# A minibinder against a UspA domain

A phenylalanine on a β-strand near the target's C-terminus lay at the heart of this binding site, between a helix and a run of backbone available for strand pairing. The target was a UspA domain-containing protein from Caldisericota, possibly a single domain of it, and the binder was a 64-residue miniprotein.

Target sequence: MFKVIILSYDFSKFSEMAIPYVKEFRNFGTEKVILVTALEYEGLSARLVSRSVELSEYKENTIKRLEPVKKEFEEVGLDVGVFVEYGIASEIIVKEAIEEKAGLIIMGALGSGLASNLLGSTVQNVLKISPVPVFIVPAK

Starting binder: SELDKFKKFLDDLYAIVKSFGLNTVIISFSLEFFKKFSSSGDEEKLQEYIKKFQSELRIQIKKQ

Folding the sequences together gives this model.
């Protein structure tokens, strides 16, 4: 049931805390993990959003930042996909899970924001729309 | 069977969570996902099986 899983990764300590859990799925029949990182336009100026070269470079730099995590999963024998795309995080995560036929989405409880809530807004939105189970790693 | 697949799903998740000690994680799935493994005869058995783990797993079934 867990041959392919999604890890939503936003470089926060909360997504980093999910890494050991993802590795353990290797012992339970997981063959591939897909790292999904959503990029938002909100942190970019309107001028930069109109320039496709800078958008492409930001995506490529993000893919490079994922390389250490990708290697960490490869070391335990997982195949690793990387999907970095601009847009609404919850929609990107769920769409990729459907397209890759993933059986599970793994997320940290909080994201890169400083929200005081137990569950981050991206997690709450994924829970509203996901057709597959969501494994939420605690903030502690 | 579909019942056995769901039982294995929960057994595997429990084993993973247990390997990190008695930490509580949230496992959430939609009613639509749950219905994939249930029929009119199996739904009660699946819900009873879920109850076995609820003291150590936080399992949520979202209406969605």
């Amino acid at each position: 049931m867990f041959k392919v899983i999604i890890l939503s990764y936003d470089f926060s300590k909360f997504s980093e805390m999910a890494i050991p859990y993802v590795k353990e799925f290797r012992n339970f029949g997981t063959e591939k993990v897909i790292l999904v990182t959503a990029l938002e336009y909100e942190g970019l100026s309107a001028r930069l959003v109109s320039r496709s070269v800078e958008l492409s470079e930001y995506k490529e730099n993000t893919i490079k930042r994922l390389e250490p995590v990708k290697k960490e999963f490869e070391e335990v024998g997982l195949d690793v996909g990387v999907f970095v795309e601009y847009g609404i995080a919850s929609e990107i995560i769920v769409k990729e899970a459907i397209e890759e036929k993933a059986g599970l989405i793994i997320m940290g409880a909080l994201g890169s924001g400083l929200a005081s809530n137990l569950l981050g807004s991206t997690v709450q939105n994924v829970l509203k729309i996901s057709p597959v189970p969501v494994f939420i790693v605690p903030a502690k | 069977s579909e019942l056995d697949k769901f039982k294995k799903f929960l057994d595997d998740l429990y084993a993973i969570v247990k390997s990190f000690g008695l930490n509580t994680v949230i496992i959430s799935f939609s009613l639509e996902f749950f219905k994939k493994f249930s029929s009119s005869g199996d739904e009660e058995k699946l819900q009873e099986y879920i109850k076995k783990f609820q003291s150590e797993l936080r399992i949520q079934i979202k209406k969605q």

That phenylalanine, target Phe135, was surrounded by binder Leu13, Val17, Val25 and Ile27. The binder's first helix lay across target Phe2, Tyr21, Glu24, Phe25 and Phe28, while its first strand made backbone hydrogen bonds to target Val134 and Ile136.

All structures and changes in binding described here were computed, and none was measured. Each design was made from the best one so far, called the baseline, and compared with it. Mutations always refer to the binder.

## F9H/F20W/I27A

F9H/F20W/I27A scored far below the starting design, and the complex could not be modelled reliably. Binder Phe9 had covered target Met1, Phe2 and Pro133, Phe20 had rested against target Pro20, Tyr21 and Glu24, and Ile27 had touched target Phe135. One hydrophobic contact residue became more polar, another larger and the third smaller, so the loss could not be traced to any one.

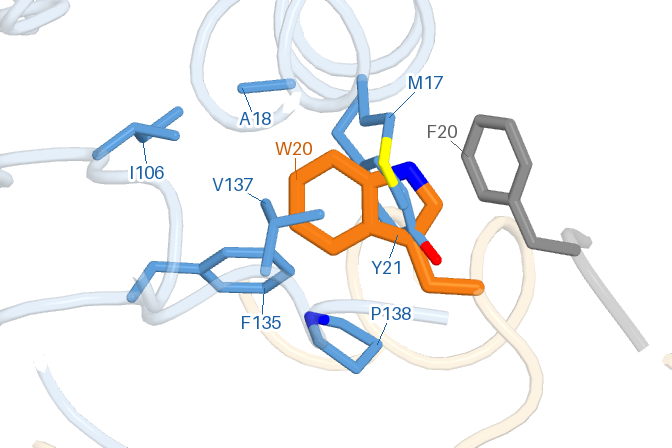
F20W laid onto the earlier design's pose near target Tyr21, Phe135 and Val137, with the old side chain gray, the new one orange and target residues blue. Only one of the repeated predictions is pictured each time, with dashes for its possible hydrogen bonds; the description keeps to bonds found in a majority of the models.

## F9V

With F9V alone, predicted affinity was far lower and no dependable binding mode emerged. Valine kept the hydrophobic character of binder Phe9 but was much shorter. It probably left too much space unfilled beside target Met1, Phe2 and Pro133.

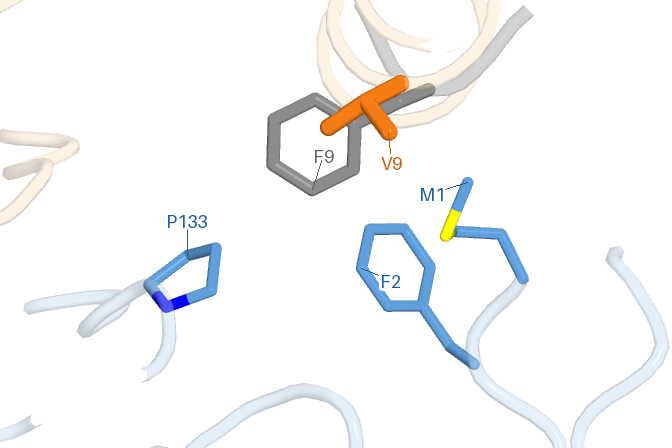
F9V beside target Met1, Phe2 and Pro133.

## S19R/F20Y/I26R

The S19R/F20Y/I26R design also fell far below the baseline, with its position on the target uncertain. Binder Ser19 had only grazed target Glu24, whereas Phe20 and Ile26 had made substantial contacts. Arginine at 26 put a charge where isoleucine had lain against target Ile136, and tyrosine added a hydroxyl to the ring at 20. Either could have been costly.

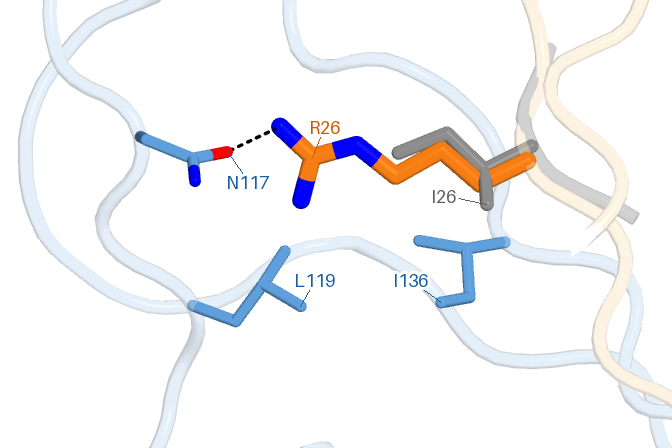
I26R with target Asn117, Leu119 and Ile136.

## I16V/S19K/Q64D

Predicted affinity was higher for I16V/S19K/Q64D, which became the baseline. Binder Lys19 reached target Glu24 and formed a salt bridge that the short, neutral serine could not make. Val16 kept the isoleucine's contacts with target Glu24, Phe25 and Phe28. Asp64 gave up the glutamine's contact with target Lys128, including a hydrogen bond to its backbone. The salt bridge was a plausible source of the gain, although it was not tested separately.

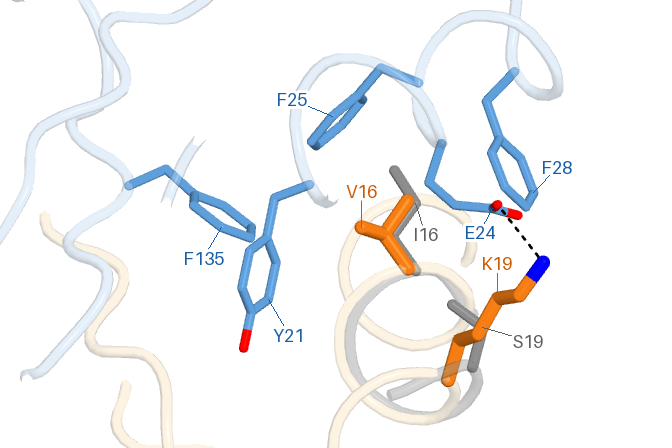
I16V and S19K with target Glu24, Phe25 and Phe28.

## S28N

S28N scored below the new baseline. Binder Asn28 preserved the backbone hydrogen bond to target Val134 and added contact with target Leu127. Elsewhere, binder Lys62 met target Lys128, while binder Val25 lost touch with target Tyr21. A polar amide may have been a poor neighbour for leucine, and asparagine is generally ill suited to β-strands.

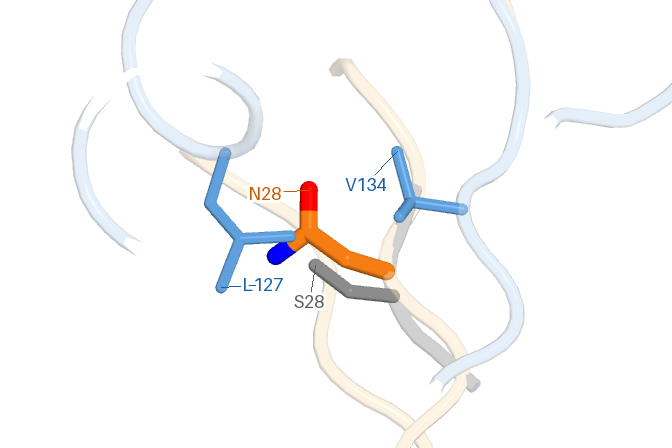
S28N near target Leu127 and Val134.

## F20L/V25L/S30M

For F20L/V25L/S30M, predicted affinity dropped sharply and the binder could not be placed with any certainty. Binder Phe20 and Val25 had both touched target Tyr21, so the two leucines may have reshaped the same patch, one by removing a flat ring and the other by adding bulk. Methionine replaced a serine that had only skimmed target Ser130. The individual effects remained unresolved.

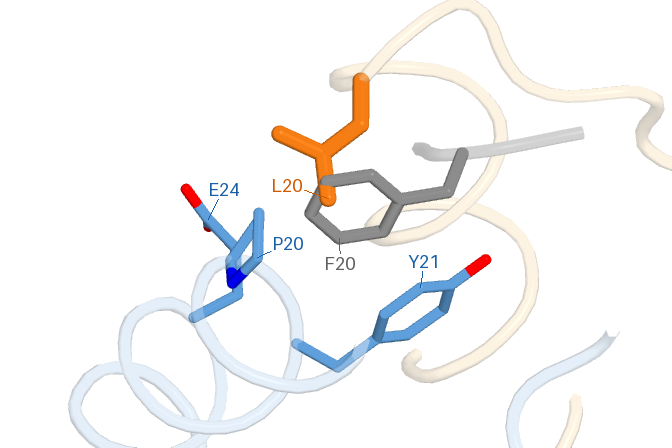
F20L with target Pro20, Tyr21 and Glu24.

## I27V

I27V left predicted affinity essentially unchanged, and the baseline kept its isoleucine. Binder Val27 still lay against target Phe135. Both residues are hydrophobic and β-branched, which suits a strand, and the extra carbon of isoleucine appeared dispensable.

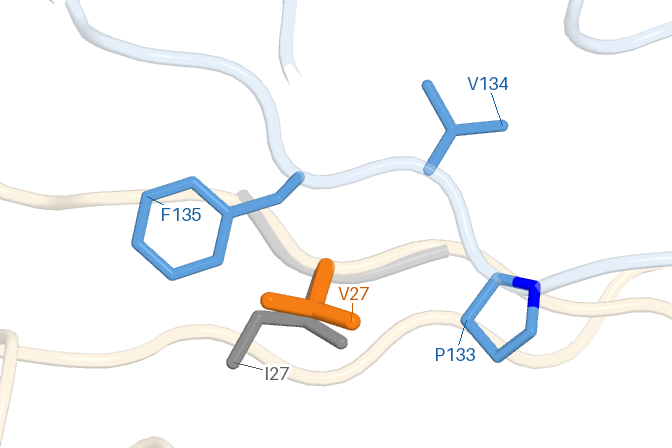
I27V beside target Pro133, Val134 and Phe135.

## F20Y

On its own, F20Y scored far below the baseline. Binder Tyr20 still touched target Pro20, Tyr21 and Glu24, and binder Leu22 and Lys62 even gained contacts with target Tyr21 and Lys128, respectively. The contacts therefore did not explain the loss, though the hydroxyl may have been crowded or poorly solvated. This mutation could have sufficed for the earlier decline of S19R/F20Y/I26R.

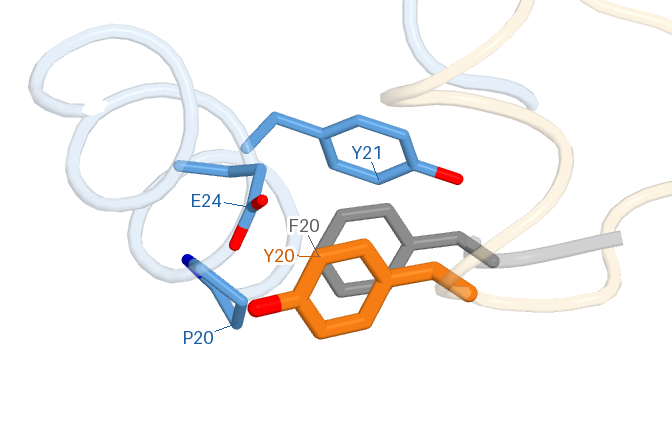
F20Y against target Pro20, Tyr21 and Glu24.

## T24D

T24D raised predicted affinity and was carried forward. Binder residue 24 sat in the loop leading into the first strand, and it touched target Pro138 both before and after the mutation. No new interaction accounted for the gain. Aspartate often stabilizes turns, so it may have helped the loop hold a shape suited to strand pairing.

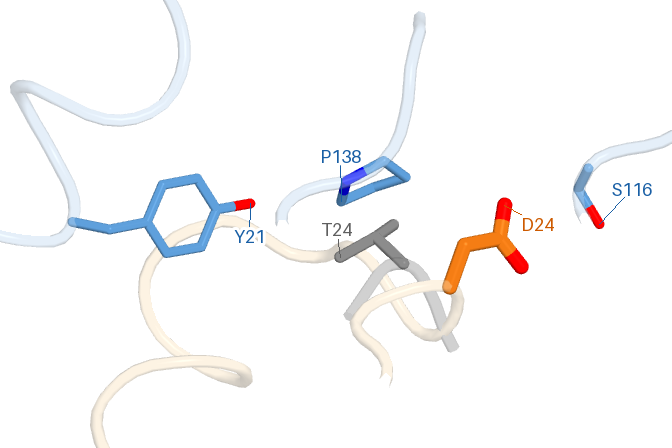
T24D with target Tyr21, Ser116 and Pro138.

## L13F

Predicted affinity was lower with L13F. Binder Leu13 had fitted among target Phe2, Phe25 and Phe135, but the new ring kept only Phe25 and Phe135. Binder Asp24 and Val25 lost target Pro138 and Tyr21, respectively, while binder Val17 gained target Tyr21 and Ile27 gained target Pro133. These scattered changes suggested that the larger, stiffer side chain had shifted the binder in its seat.

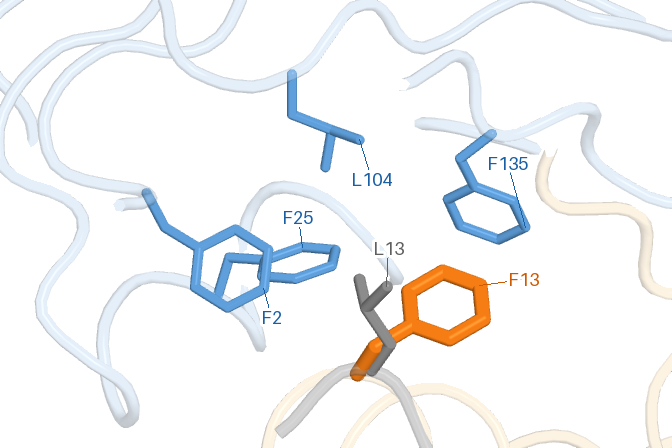
L13F among target Phe2, Phe25, Leu104 and Phe135.

## K62H

K62H scored level with the baseline and was not kept. On the binder's second strand, His62 retained the lysine's contact with target Leu127 and added a hydrogen bond to its backbone. Binder Asn23 also formed a hydrogen bond to target Tyr21. Such bonds may bring little net benefit when they merely replace bonds to water.

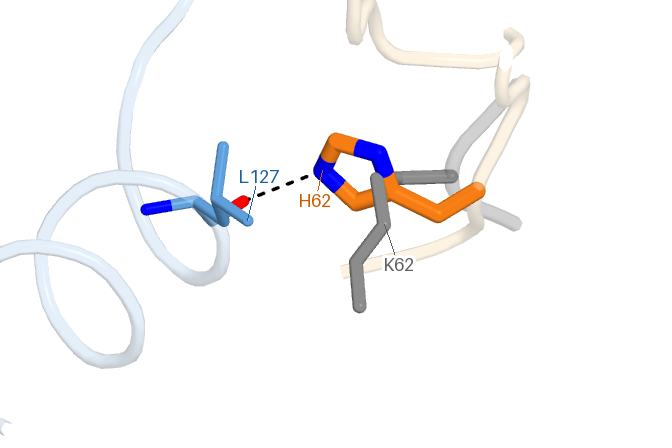
K62H next to target Leu127.

## A15S/D24V/F29Y

The combination A15S/D24V/F29Y had far lower predicted affinity. Binder Ser15 and Tyr29 stayed against target Phe28 and Pro133, respectively, but each brought a hydroxyl to a nonpolar contact. Val24 replaced the favorable aspartate and hardly reached target Pro138. Binder Leu22 gained target Tyr21 and Pro138, while binder Val25, Phe33 and Phe37 lost their respective contacts with target Tyr21, Pro133 and Met1. Any of the three mutations could have contributed.

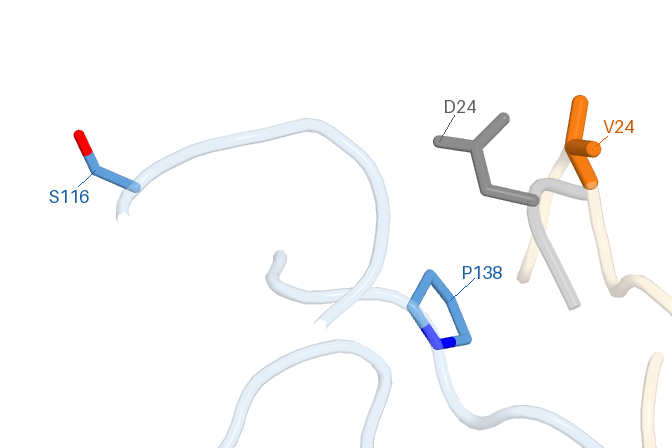
D24V near target Ser116 and Pro138.

## F9I/S30P/K63E

F9I/S30P/K63E scored above the baseline and replaced it. Binder Pro30 nestled against target Pro131, Val132 and Pro133, where serine had only brushed Ser130 and Pro131. Ile9 kept target Phe2 but released Met1 and Pro133, and residue 63 made no lasting target contact as either lysine or glutamate. Binder Ile27 gained contact with target Phe135, while binder Asp12 lost target Phe2, and Phe33 and Phe37 lost target Met1.

The proline's nonpolar ring may have made up for the smaller residue at 9, though no mutation was isolated. Given the F9V result, either isoleucine's extra carbon or the accompanying mutations apparently made an aromatic ring unnecessary there.

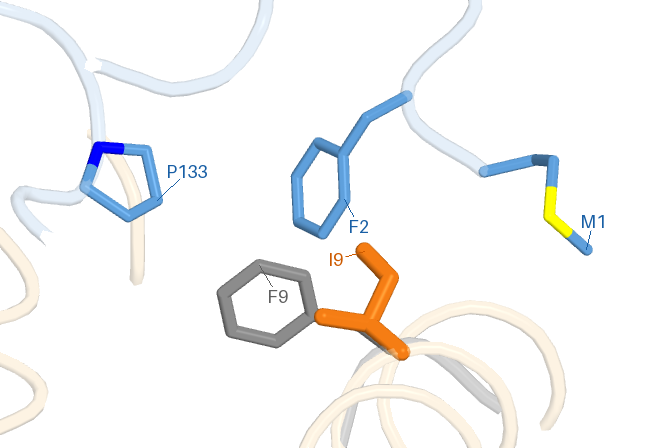
F9I with target Met1, Phe2 and Pro133.

## I27L/S28M/F33L

Predicted affinity fell steeply with I27L/S28M/F33L. Binder Leu27 only skimmed target Pro133, Val134 and Phe135, where isoleucine had sat firmly against Phe135. Met28 kept the backbone bond to target Val134 and reached target Leu127, Leu33 stayed on target Pro133, and binder Leu22 gained target Pro138. Since valine had been tolerated at 27, the loss of β-branching was a reasonable suspect, though the other mutations may have mattered too.

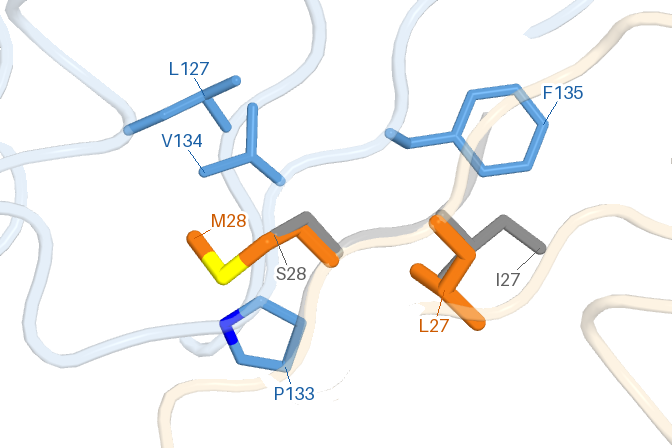
S28M and I27L with target Leu127, Pro133, Val134 and Phe135.

## G21N/I27V/S28T

G21N/I27V/S28T made no appreciable difference to predicted affinity, and the baseline stood. Binder Asn21, like the glycine before it, stayed clear of the target, and Val27 again held target Phe135. Thr28 kept the backbone bond to target Val134 and added contact with target Leu127. Both strand mutations were conservative, which probably allowed the pairing to persist.

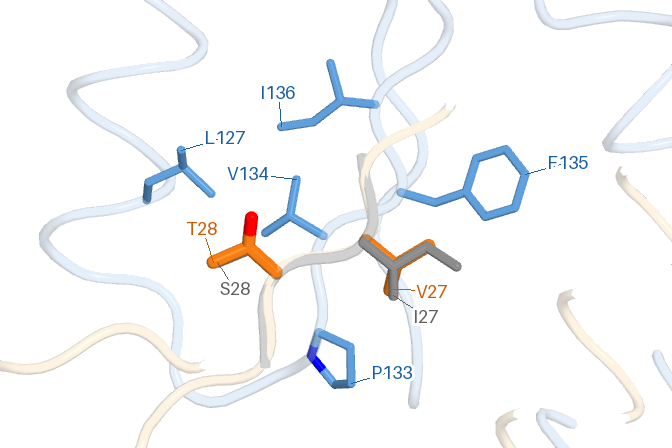
S28T and I27V with target Leu127, Val134, Phe135 and Ile136.

## D24L/S28V/F29E

D24L/S28V/F29E scored far below the baseline and yielded no trustworthy arrangement of the complex. It removed the binder's loop aspartate beside target Pro138 and the hydroxyl of Ser28, whose backbone had paired with target Val134. It also put a charge where binder Phe29 had covered target Pro133. That looked especially unfavorable chemically, but its share of the loss was unknown.

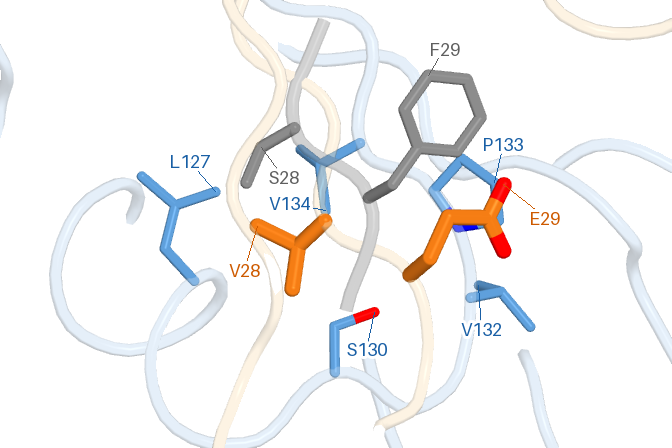
S28V and F29E with target Leu127, Val132, Pro133 and Val134.

## S28T

S28T alone scored about the same as the baseline and was not adopted. Binder Thr28 maintained the backbone bond to target Val134 and touched target Leu127, while binder Asn23 gained a hydrogen bond to target Tyr21. Asparagine at 28 had also reached Leu127, with lower predicted affinity, so that contact was no guarantee of benefit. Threonine probably fared better by remaining small and suited to a strand.

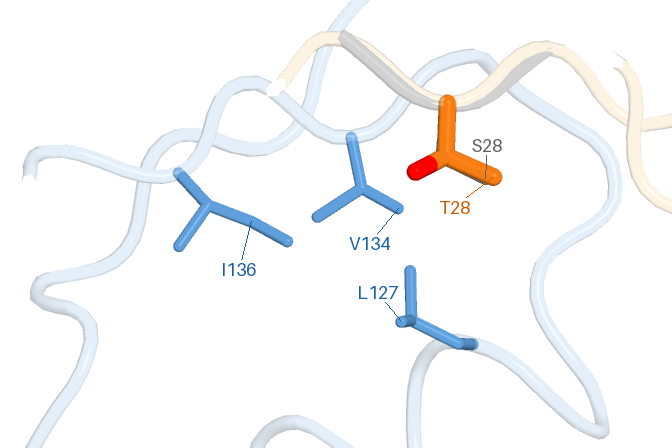
S28T beside target Leu127, Val134 and Ile136.

## What the target wanted from a binder

The best design carried F9I/I16V/S19K/T24D/S30P/K63E/Q64D. It scored far above the start, and its interface was predicted with confidence.

Final binder: SELDKFKKILDDLYAVVKKFGLNDVIISFPLEFFKKFSSSGDEEKLQEYIKKFQSELRIQIKED

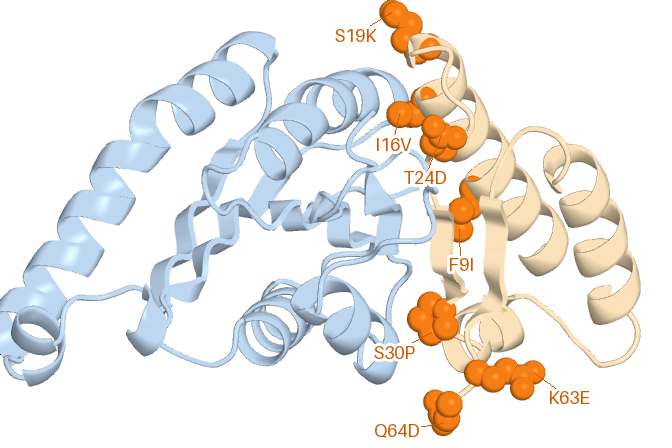
The final complex, with the target pale blue, the binder pale orange and side chains that differ from the start as orange spheres.

The predictions favored a closely fitted hydrophobic face over target Phe2, Phe25 and Phe135, with leucine at binder position 13 and isoleucine or valine at 27. Phenylalanine at 20 served target Pro20, Tyr21 and Glu24, and every design that replaced it scored far lower. Beside this face, binder residues 26 and 28 paired through their backbones with target Ile136 and Val134, with serine or threonine preferred at 28.

Around that core, the predictions favored aspartate at binder position 24. Lys19 opposite target Glu24 and Pro30 against target Pro131 to Pro133 also belonged to improved designs, although only in combination with other mutations. The clearest changes to avoid were valine at 9, phenylalanine at 13, tyrosine at 20 and asparagine at 28, each of which lowered predicted affinity by itself. Extra contacts at the rim were a poor guide, and a good fit appeared to matter more.